Antibody Fv variants against a VapC family toxin

The target is a type II toxin-antitoxin system VapC family toxin from a Ktedonobacteraceae bacterium.

Target sequence: MNNIVVVDTSVVVKWIVTVSDSDIARALLAEWTNKNVRMLAPTLLVYEAVNSLYKYIRAGQMPLEDAELGLRKVIFPLVTLDNSKEPSFSLRTIALASQFHLPATYDAHYLALAEREGCELWTADT

Starting Fv, numbered sequentially along each chain: VH: EVQLVQSGAEVKKPGSSVKVSCKASGYTLGDYELHWVRQAPGQSLEWIGYIDPEEGSIDYNQKFKNRATLTVDNPTNTAYMELSSLRSEDTAFYYCVNDPAIETYWGQGTLVTVSS VL: DIQLTQSPSTLSASVGDRVTITCRASESSYEGTFTFLTWFQQKPGKAPKLLMYAMSIRGSGVPSRFSGSGSGTEFTLTISSLQPDDFATYYCQQESGYRWSFGQGTKVEVK

Here is the predicted structure of the unmutated complex.
Amino acid sequence: MNNIVVVDTSVVVKWIVTVSDSDIARALLAEWTNKNVRMLAPTLLVYEAVNSLYKYIRAGQMPLEDAELGLRKVIFPLVTLDNSKEPSFSLRTIALASQFHLPATYDAHYLALAEREGCELWTADT
Amino acid sequence: EVQLVQSGAEVKKPGSSVKVSCKASGYTLGDYELHWVRQAPGQSLEWIGYIDPEEGSIDYNQKFKNRATLTVDNPTNTAYMELSSLRSEDTAFYYCVNDPAIETYWGQGTLVTVSS
Amino acid sequence: DIQLTQSPSTLSASVGDRVTITCRASESSYEGTFTFLTWFQQKPGKAPKLLMYAMSIRGSGVPSRFSGSGSGTEFTLTISSLQPDDFATYYCQQESGYRWSFGQGTKVEVK
């Protein structure tokens, strides 16, 4: 049985920055890697993670070098990016966003991927 | 299979220079950072510097900044570390270390002995 | 540059013992930074081998008896039940701004 989880930006950024629940996020990362759980995300993660880390840099909470290290040594090596371009996936993403009355489709991409893989979506957002 | 194969042991006189080679196989050396580390016999590990061949970035431990030179020859997939103005305290094993994030690969080490 | 201090410098232990090695960093680059701490194992006459990275993630093929933890400036490597293959020297290493720092090493030897 494949152990797969879908992770979103709120989780993966907490691996790199130190905020109140980063200890929990890092413990999950260690558990997943040590148990060979595959961490999956849509390619949207790349853009969202880079933007989120940049916000920490602008706030003076992280130097550029540490954001680059976190992306190169932690996020990108450990997260598998799903590069599916199937129209049915995009249509399902829209349907999920509509079903849950989301203000945009960004979160729905993660939901659609978790649904397709039959696995949990892990997020630190509400 | 990833391997880093270094040149053989060298015996050098004080004041001379040494150039250690590190040939990569199983991947393209220029795609990743390469670090150099030394270890005097019975002593701890000491970082010398790194080179990023793709971006051309190089940085050194301040201790070696005026004596160490790191280069990469992409056509031969080989890195070099040159250390000049050798002294007896430079007697050590010299390692190249490729760090492509999750897996870290070390060369087998090159013993450089500096004696008169 | 960050200085790493390991303790103890030498540790005598028997097969089956629980072994704990501590690594302390002199400072971080700024408050609240993630510390990218790595542990290497080295046996006599051999190059170091990756053991743990990002504090607590085991390298490929590393047995589950090895674990790492830590926060702030203090980090630990634990071997839950020492095996004959584990008699070696252990180094912590920190990467910050593409620069590496090493601890002075902890030798684990037969009691």

Every structure and effect below comes from a computer model's judgment of the interface, not from measurement.

The first variant combines light-chain Y30S and E95D, and the model finds it about as likely to bind as the starting design. In CDR-L1, Y30 rests against target Q61 and P63, while serine makes no consistent contact. In CDR-L3, the shorter D95 keeps both the salt bridge to target K73 and the contact with L69, so either acid seems able to serve. Some contacts appear elsewhere, and heavy-chain contacts with target P77 and L78 disappear. The starting design remains the current lead.

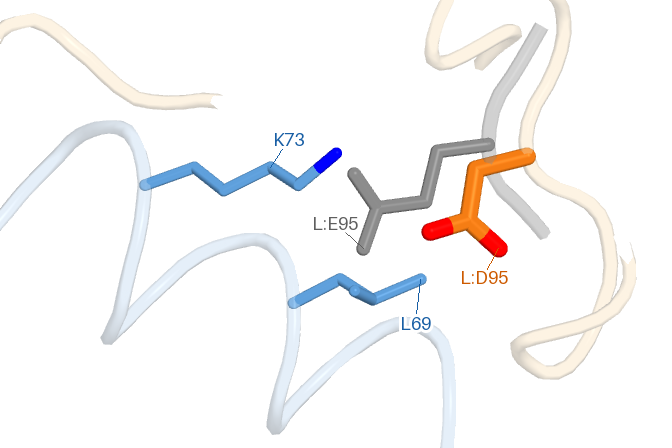
Light-chain E95D beside target L69 and K73, with the old side chain gray, the new one orange and target residues blue. Throughout, dashed lines are the polar contacts of just the one model drawn; the discussion ignores those that don't recur across predictions.

Light-chain R58L, in CDR-L2, also leaves the predicted chance of binding about where it was. Like arginine, leucine lies against target N34 and hydrogen-bonds to it through the backbone, which suggests the positive charge is dispensable. Neighboring light-chain S56 loses its own backbone bond to N34 at no apparent cost. The edit is not kept.

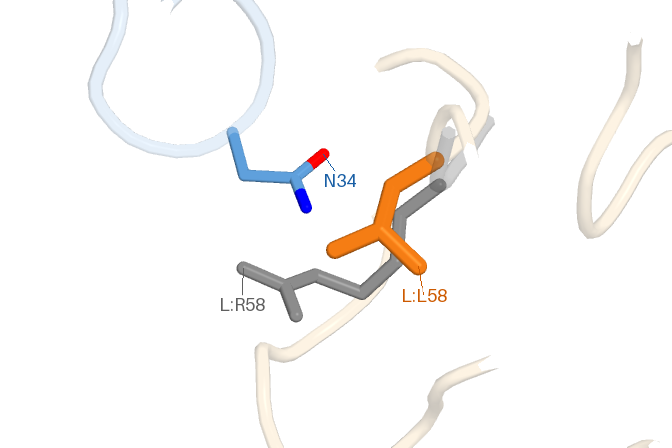
Light-chain R58L with target N34.

Heavy-chain E33Y together with light-chain S56A is more likely to bind, by the model. In CDR-H1, E33 forms salt bridges with target R72 and K73, and tyrosine trades these for packing against R72. Light-chain A56 retains the bond to target N34, as a backbone interaction needs no serine hydroxyl. Light-chain Y98 also gains contact with target E65 and L69. Better packing may outweigh the lost salt bridges, but neither edit can be credited separately. This variant becomes the current lead.

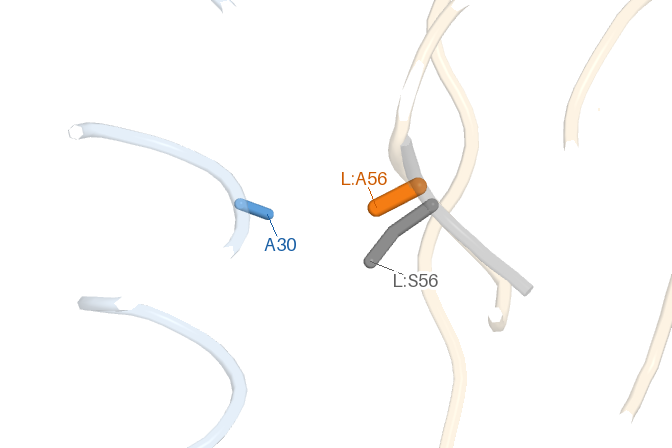
Light-chain S56A with target A30.

With heavy-chain I102L, in CDR-H3, the model sees binding as no more or less likely. Isoleucine sits against target P77 and L78, whereas leucine only grazes them. Loosening this hydrophobic contact has little effect, so it probably contributes little. The current lead keeps I102.

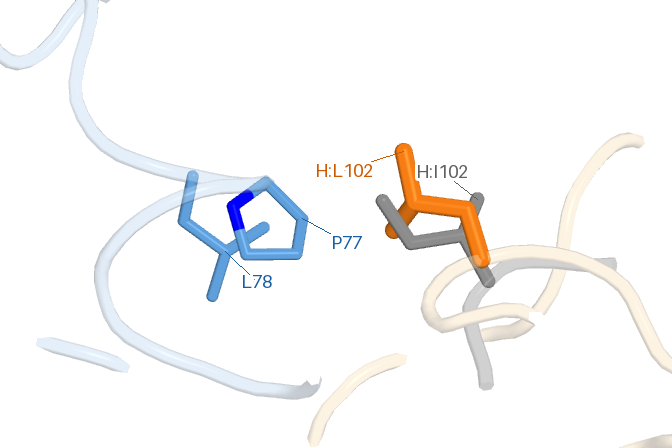
Heavy-chain I102L near target P77 and L78.

Light-chain T33I plus Y98W comes out about as likely to bind as the current lead in the model. In CDR-L1, T33 has a backbone hydrogen bond with target T18 and touches M62, while isoleucine contacts D66 instead. In CDR-L3, Y98 lies along target E65 and L69 and hydrogen-bonds to E68. Tryptophan gives up that bond but spreads across E65, E68, L69 and R72. The broader ring may compensate for lost polar contacts. Neither edit is carried forward.

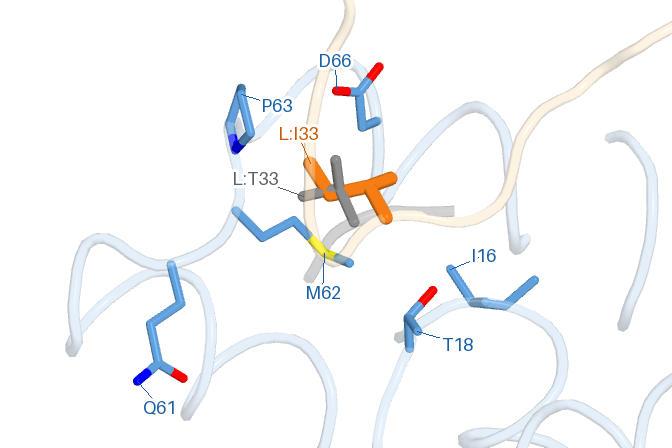
Light-chain T33I among target I16, T18, Q61, M62, P63 and D66.

The framework edit light-chain Y53P makes the Fv less likely to bind, by the model. Tyrosine only brushes target K73 and L78 here, and proline has no lasting contact. So small a loss hardly explains the result. Proline restricts the backbone and removes a large ring, so it may disturb the support for CDR-L2. Y53 stays.

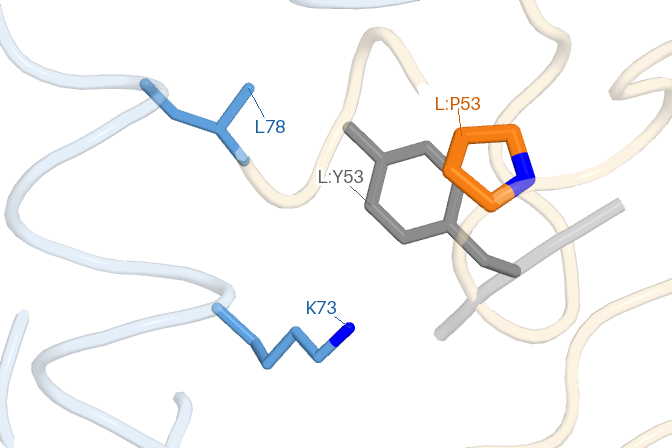
Light-chain Y53P with target K73 and L78.

Light-chain R58Y also lowers the modelled likelihood of binding. Tyrosine still touches target N34, but the backbone hydrogen bonds to N34 from light-chain positions 56 and 58 both vanish, while light-chain I57 picks up target L78. Leucine preserved the bond from position 58 and was tolerated, so the bulky ring may be shifting the loop away from its hold on N34. The current lead retains R58.

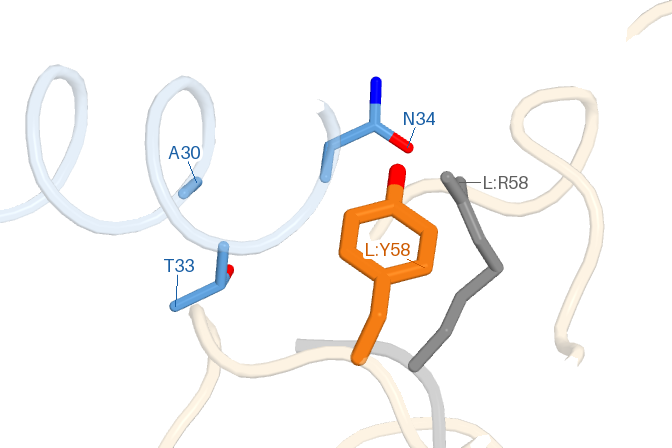
Light-chain R58Y near target A30, T33 and N34.

A variant carrying heavy-chain D99T and light-chain E95Q is far less likely to bind, according to the model. Both original acids, in CDR-H3 and CDR-L3, form salt bridges with target K73. Threonine still hydrogen-bonds to K73 and glutamine still touches L69, but both salt bridges are gone. Since the variant containing light-chain E95D held up, the likely lesson is that this lysine needs negative charge around it. The pair does not reveal which acid matters more, and both are retained.

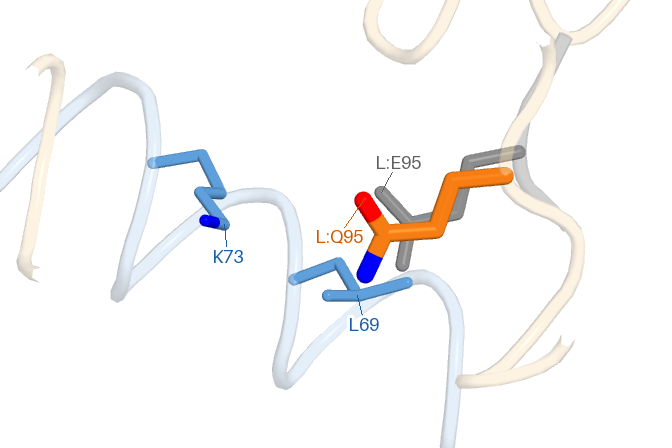
Light-chain E95Q beside target L69 and K73.

Light-chain F36L, in CDR-L1, is far more likely to bind, by the model. Phenylalanine presses against target L69, G70, K73 and V74, while leucine contacts only K73, and light-chain Y98 gains packing against target R72. Fewer contacts at the edited position thus accompany a much better prediction. One plausible reading is that the ring crowds this helix, and a smaller hydrophobic side chain lets the surrounding loops settle. This variant is now the current lead.

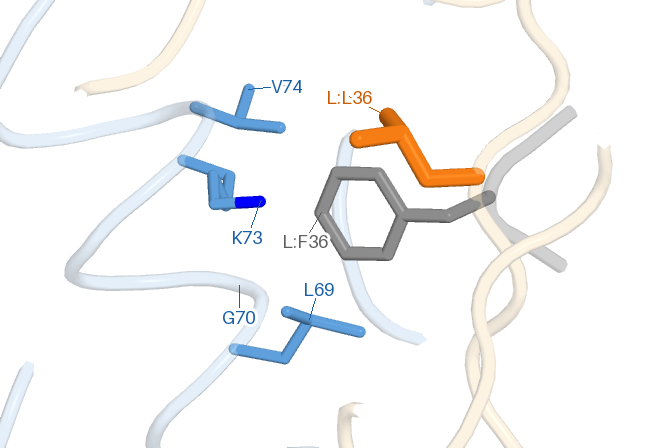
Light-chain F36L against target L69, G70, K73 and V74.

Combining light-chain I57D and Y98K leaves the Fv far less likely to bind in the model. In CDR-L2, I57 packs against target A30 and T33, and aspartate puts a charge there, contacting T33 and L78. Y98 covers target E65, L69 and R72 and hydrogen-bonds to E68 and R72, whereas lysine scarcely reaches this patch despite its glutamates. Both CDR-L2 backbone bonds to target N34 are lost, as is the bond from light-chain Y53 to the K73 backbone. Either edit could be responsible, and both are dropped.

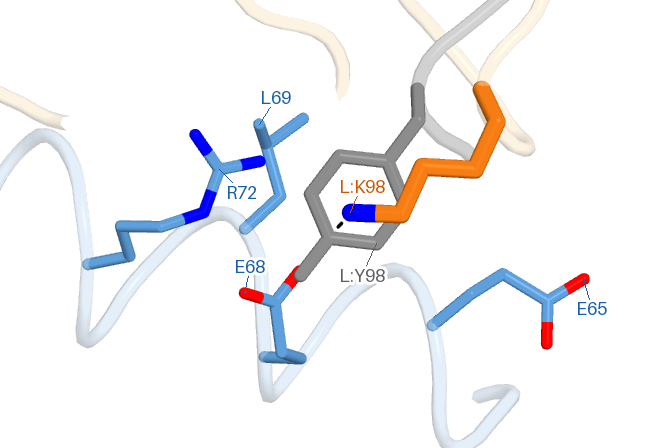
Light-chain Y98K near target E65, E68, L69 and R72.

For light-chain Y53F with S96G, the predicted likelihood of binding is essentially unchanged. In the current lead, Y53 packs against target K73 and hydrogen-bonds to its backbone, and phenylalanine keeps only the packing. Read alongside the proline variant, this suggests the ring matters more than the hydroxyl. Light-chain position 96 hardly meets target D66 and L69 as either serine or glycine, though neighboring G97 loses its backbone bond to D66. Neither edit is adopted.

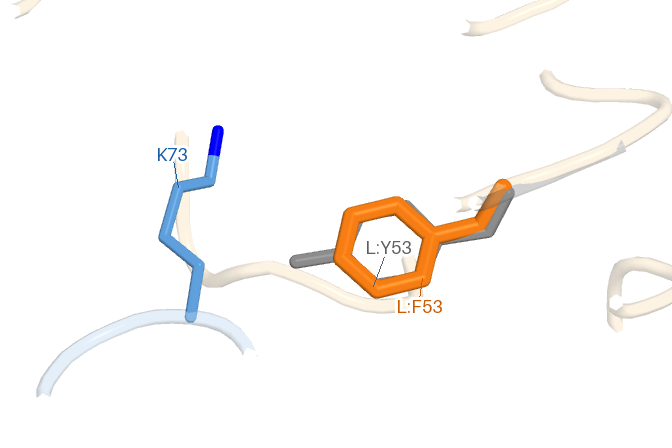
Light-chain Y53F with target K73.

Light-chain F34D paired with G97D is far less likely to bind, by the model. In CDR-L1, F34 nestles among target I16, D66, L69, G70 and V74, and both F34 and G97 make backbone hydrogen bonds with D66. The model cannot place this variant reliably, so its new contacts are unknown. Putting charge into a largely hydrophobic site and adding acids near target D66 are both plausible causes. The current lead stands.

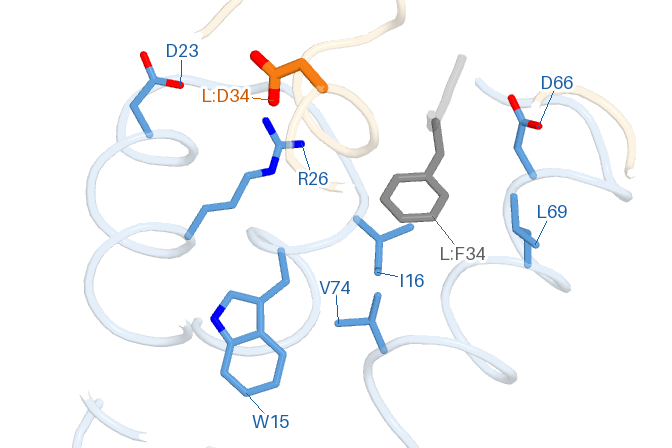
Light-chain F34D, laid onto the earlier design's pose, with target W15, I16, D23, R26, D66, L69 and V74.

On its own, light-chain F34L makes binding less likely in the model. Leucine still touches target I16, D66 and L69, but loses G70, V74 and the backbone bond to D66. New backbone bonds from light-chain G32 and T33 to target T18 do not make up for it. Unlike position 36, this site appears to need the reach of the phenyl ring, so F34 stays.

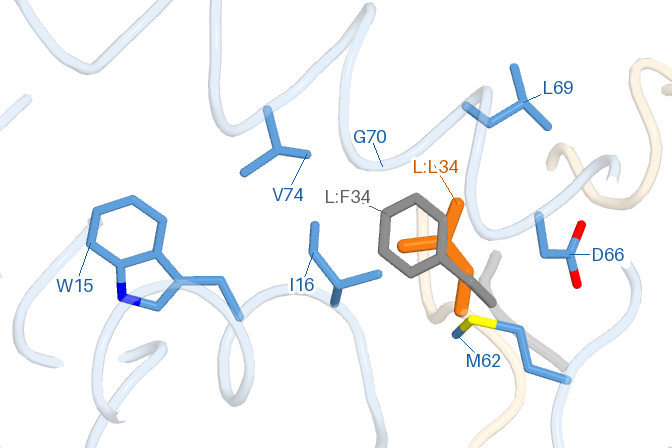
Light-chain F34L among target W15, I16, M62, D66, L69, G70 and V74.

The model likewise rates light-chain F34Y with S96N as less likely to bind. Of the phenylalanine's contacts, tyrosine keeps only target I16, while asparagine remains as marginal to D66 and L69 as serine was. Light-chain Y98 loses its packing on target R72, and light-chain M55 comes against R26. The added hydroxyl may fit poorly in the hydrophobic site, although S96N could share the blame. Both edits are discarded.

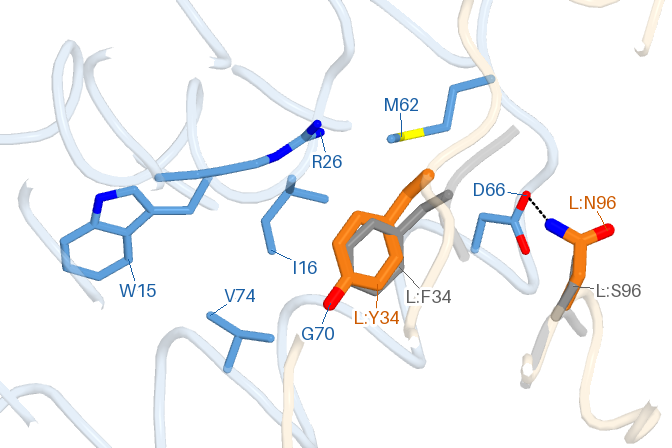
Light-chain F34Y and S96N, with target W15, I16, R26, M62, D66, G70 and V74.

Heavy-chain Y33R is less likely to bind than the current lead, by the model. Tyrosine now only skims target R72. Arginine forms a salt bridge with target E68 but brings its positive charge close to R72. Heavy-chain D99 and P100 gain backbone bonds to R72, while heavy-chain A101 loses target K73 and P77 and light-chain A56 loses its bond to N34. Repulsion and the rearranged contacts probably outweigh the new salt bridge. Y33 is kept.

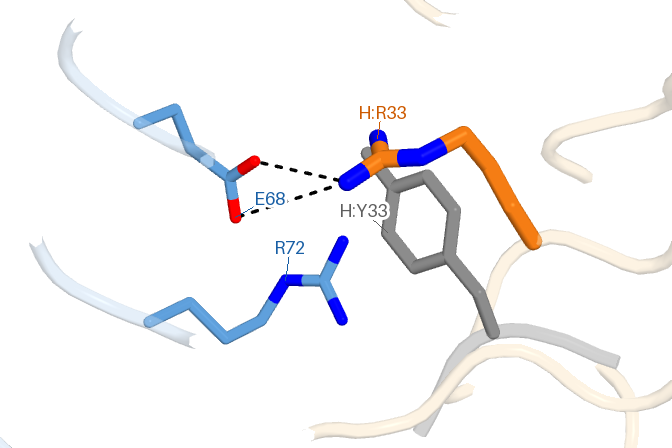
Heavy-chain Y33R with target E68 and R72.

Light-chain M55E, in CDR-L2, is more likely to bind, by the model. Methionine has no stable contact with the target, whereas glutamate forms a salt bridge with R26. Light-chain G32 and T33 also gain backbone bonds to target T18. The likely benefit is that a previously idle position now pairs with a nearby positive charge, perhaps steadying CDR-L1 too. The edit joins the current lead.

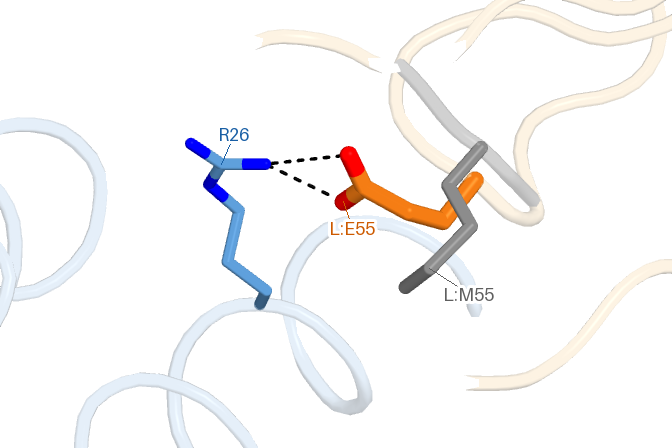
Light-chain M55E with target R26.

That variant is the best design overall, carrying heavy-chain E33Y and light-chain F36L, M55E and S56A. By the model, it is far more likely to bind than the starting design, and its interface is confidently predicted.

Final sequence: VH: EVQLVQSGAEVKKPGSSVKVSCKASGYTLGDYYLHWVRQAPGQSLEWIGYIDPEEGSIDYNQKFKNRATLTVDNPTNTAYMELSSLRSEDTAFYYCVNDPAIETYWGQGTLVTVSS VL: DIQLTQSPSTLSASVGDRVTITCRASESSYEGTFTLLTWFQQKPGKAPKLLMYAEAIRGSGVPSRFSGSGSGTEFTLTISSLQPDDFATYYCQQESGYRWSFGQGTKVEVK

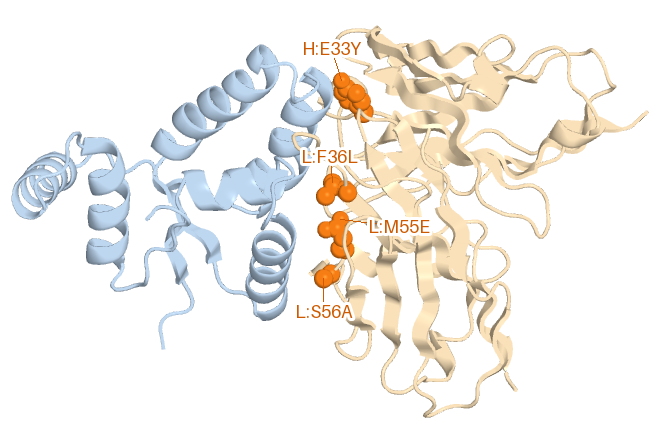
The final complex, with the target pale blue, the Fv pale orange and side chains that differ from the start shown as orange spheres.

Against this target, the predictions favor acids facing its basic residues: heavy-chain D99 and light-chain E95 around K73, and light-chain E55 opposite R26. They favor phenylalanine at light-chain 34, filling the site around target I16, L69, G70 and V74, but the smaller leucine at light-chain 36, beside K73. Aromatic rings suit light-chain 98, along target E65 to R72, and light-chain 53, against K73. CDR-L2 appears best with hydrophobic I57 against target A30 and T33, and with its backbone bonded to N34.

The predictions argue against proline at light-chain 53, tyrosine at light-chain 58, leucine at light-chain 34 and arginine at heavy-chain 33, near target R72. With less certainty about the individual edits, they also disfavor neutralizing both acids around K73, putting tyrosine at light-chain 34, and introducing charge at light-chain 34, 57, 97 or 98.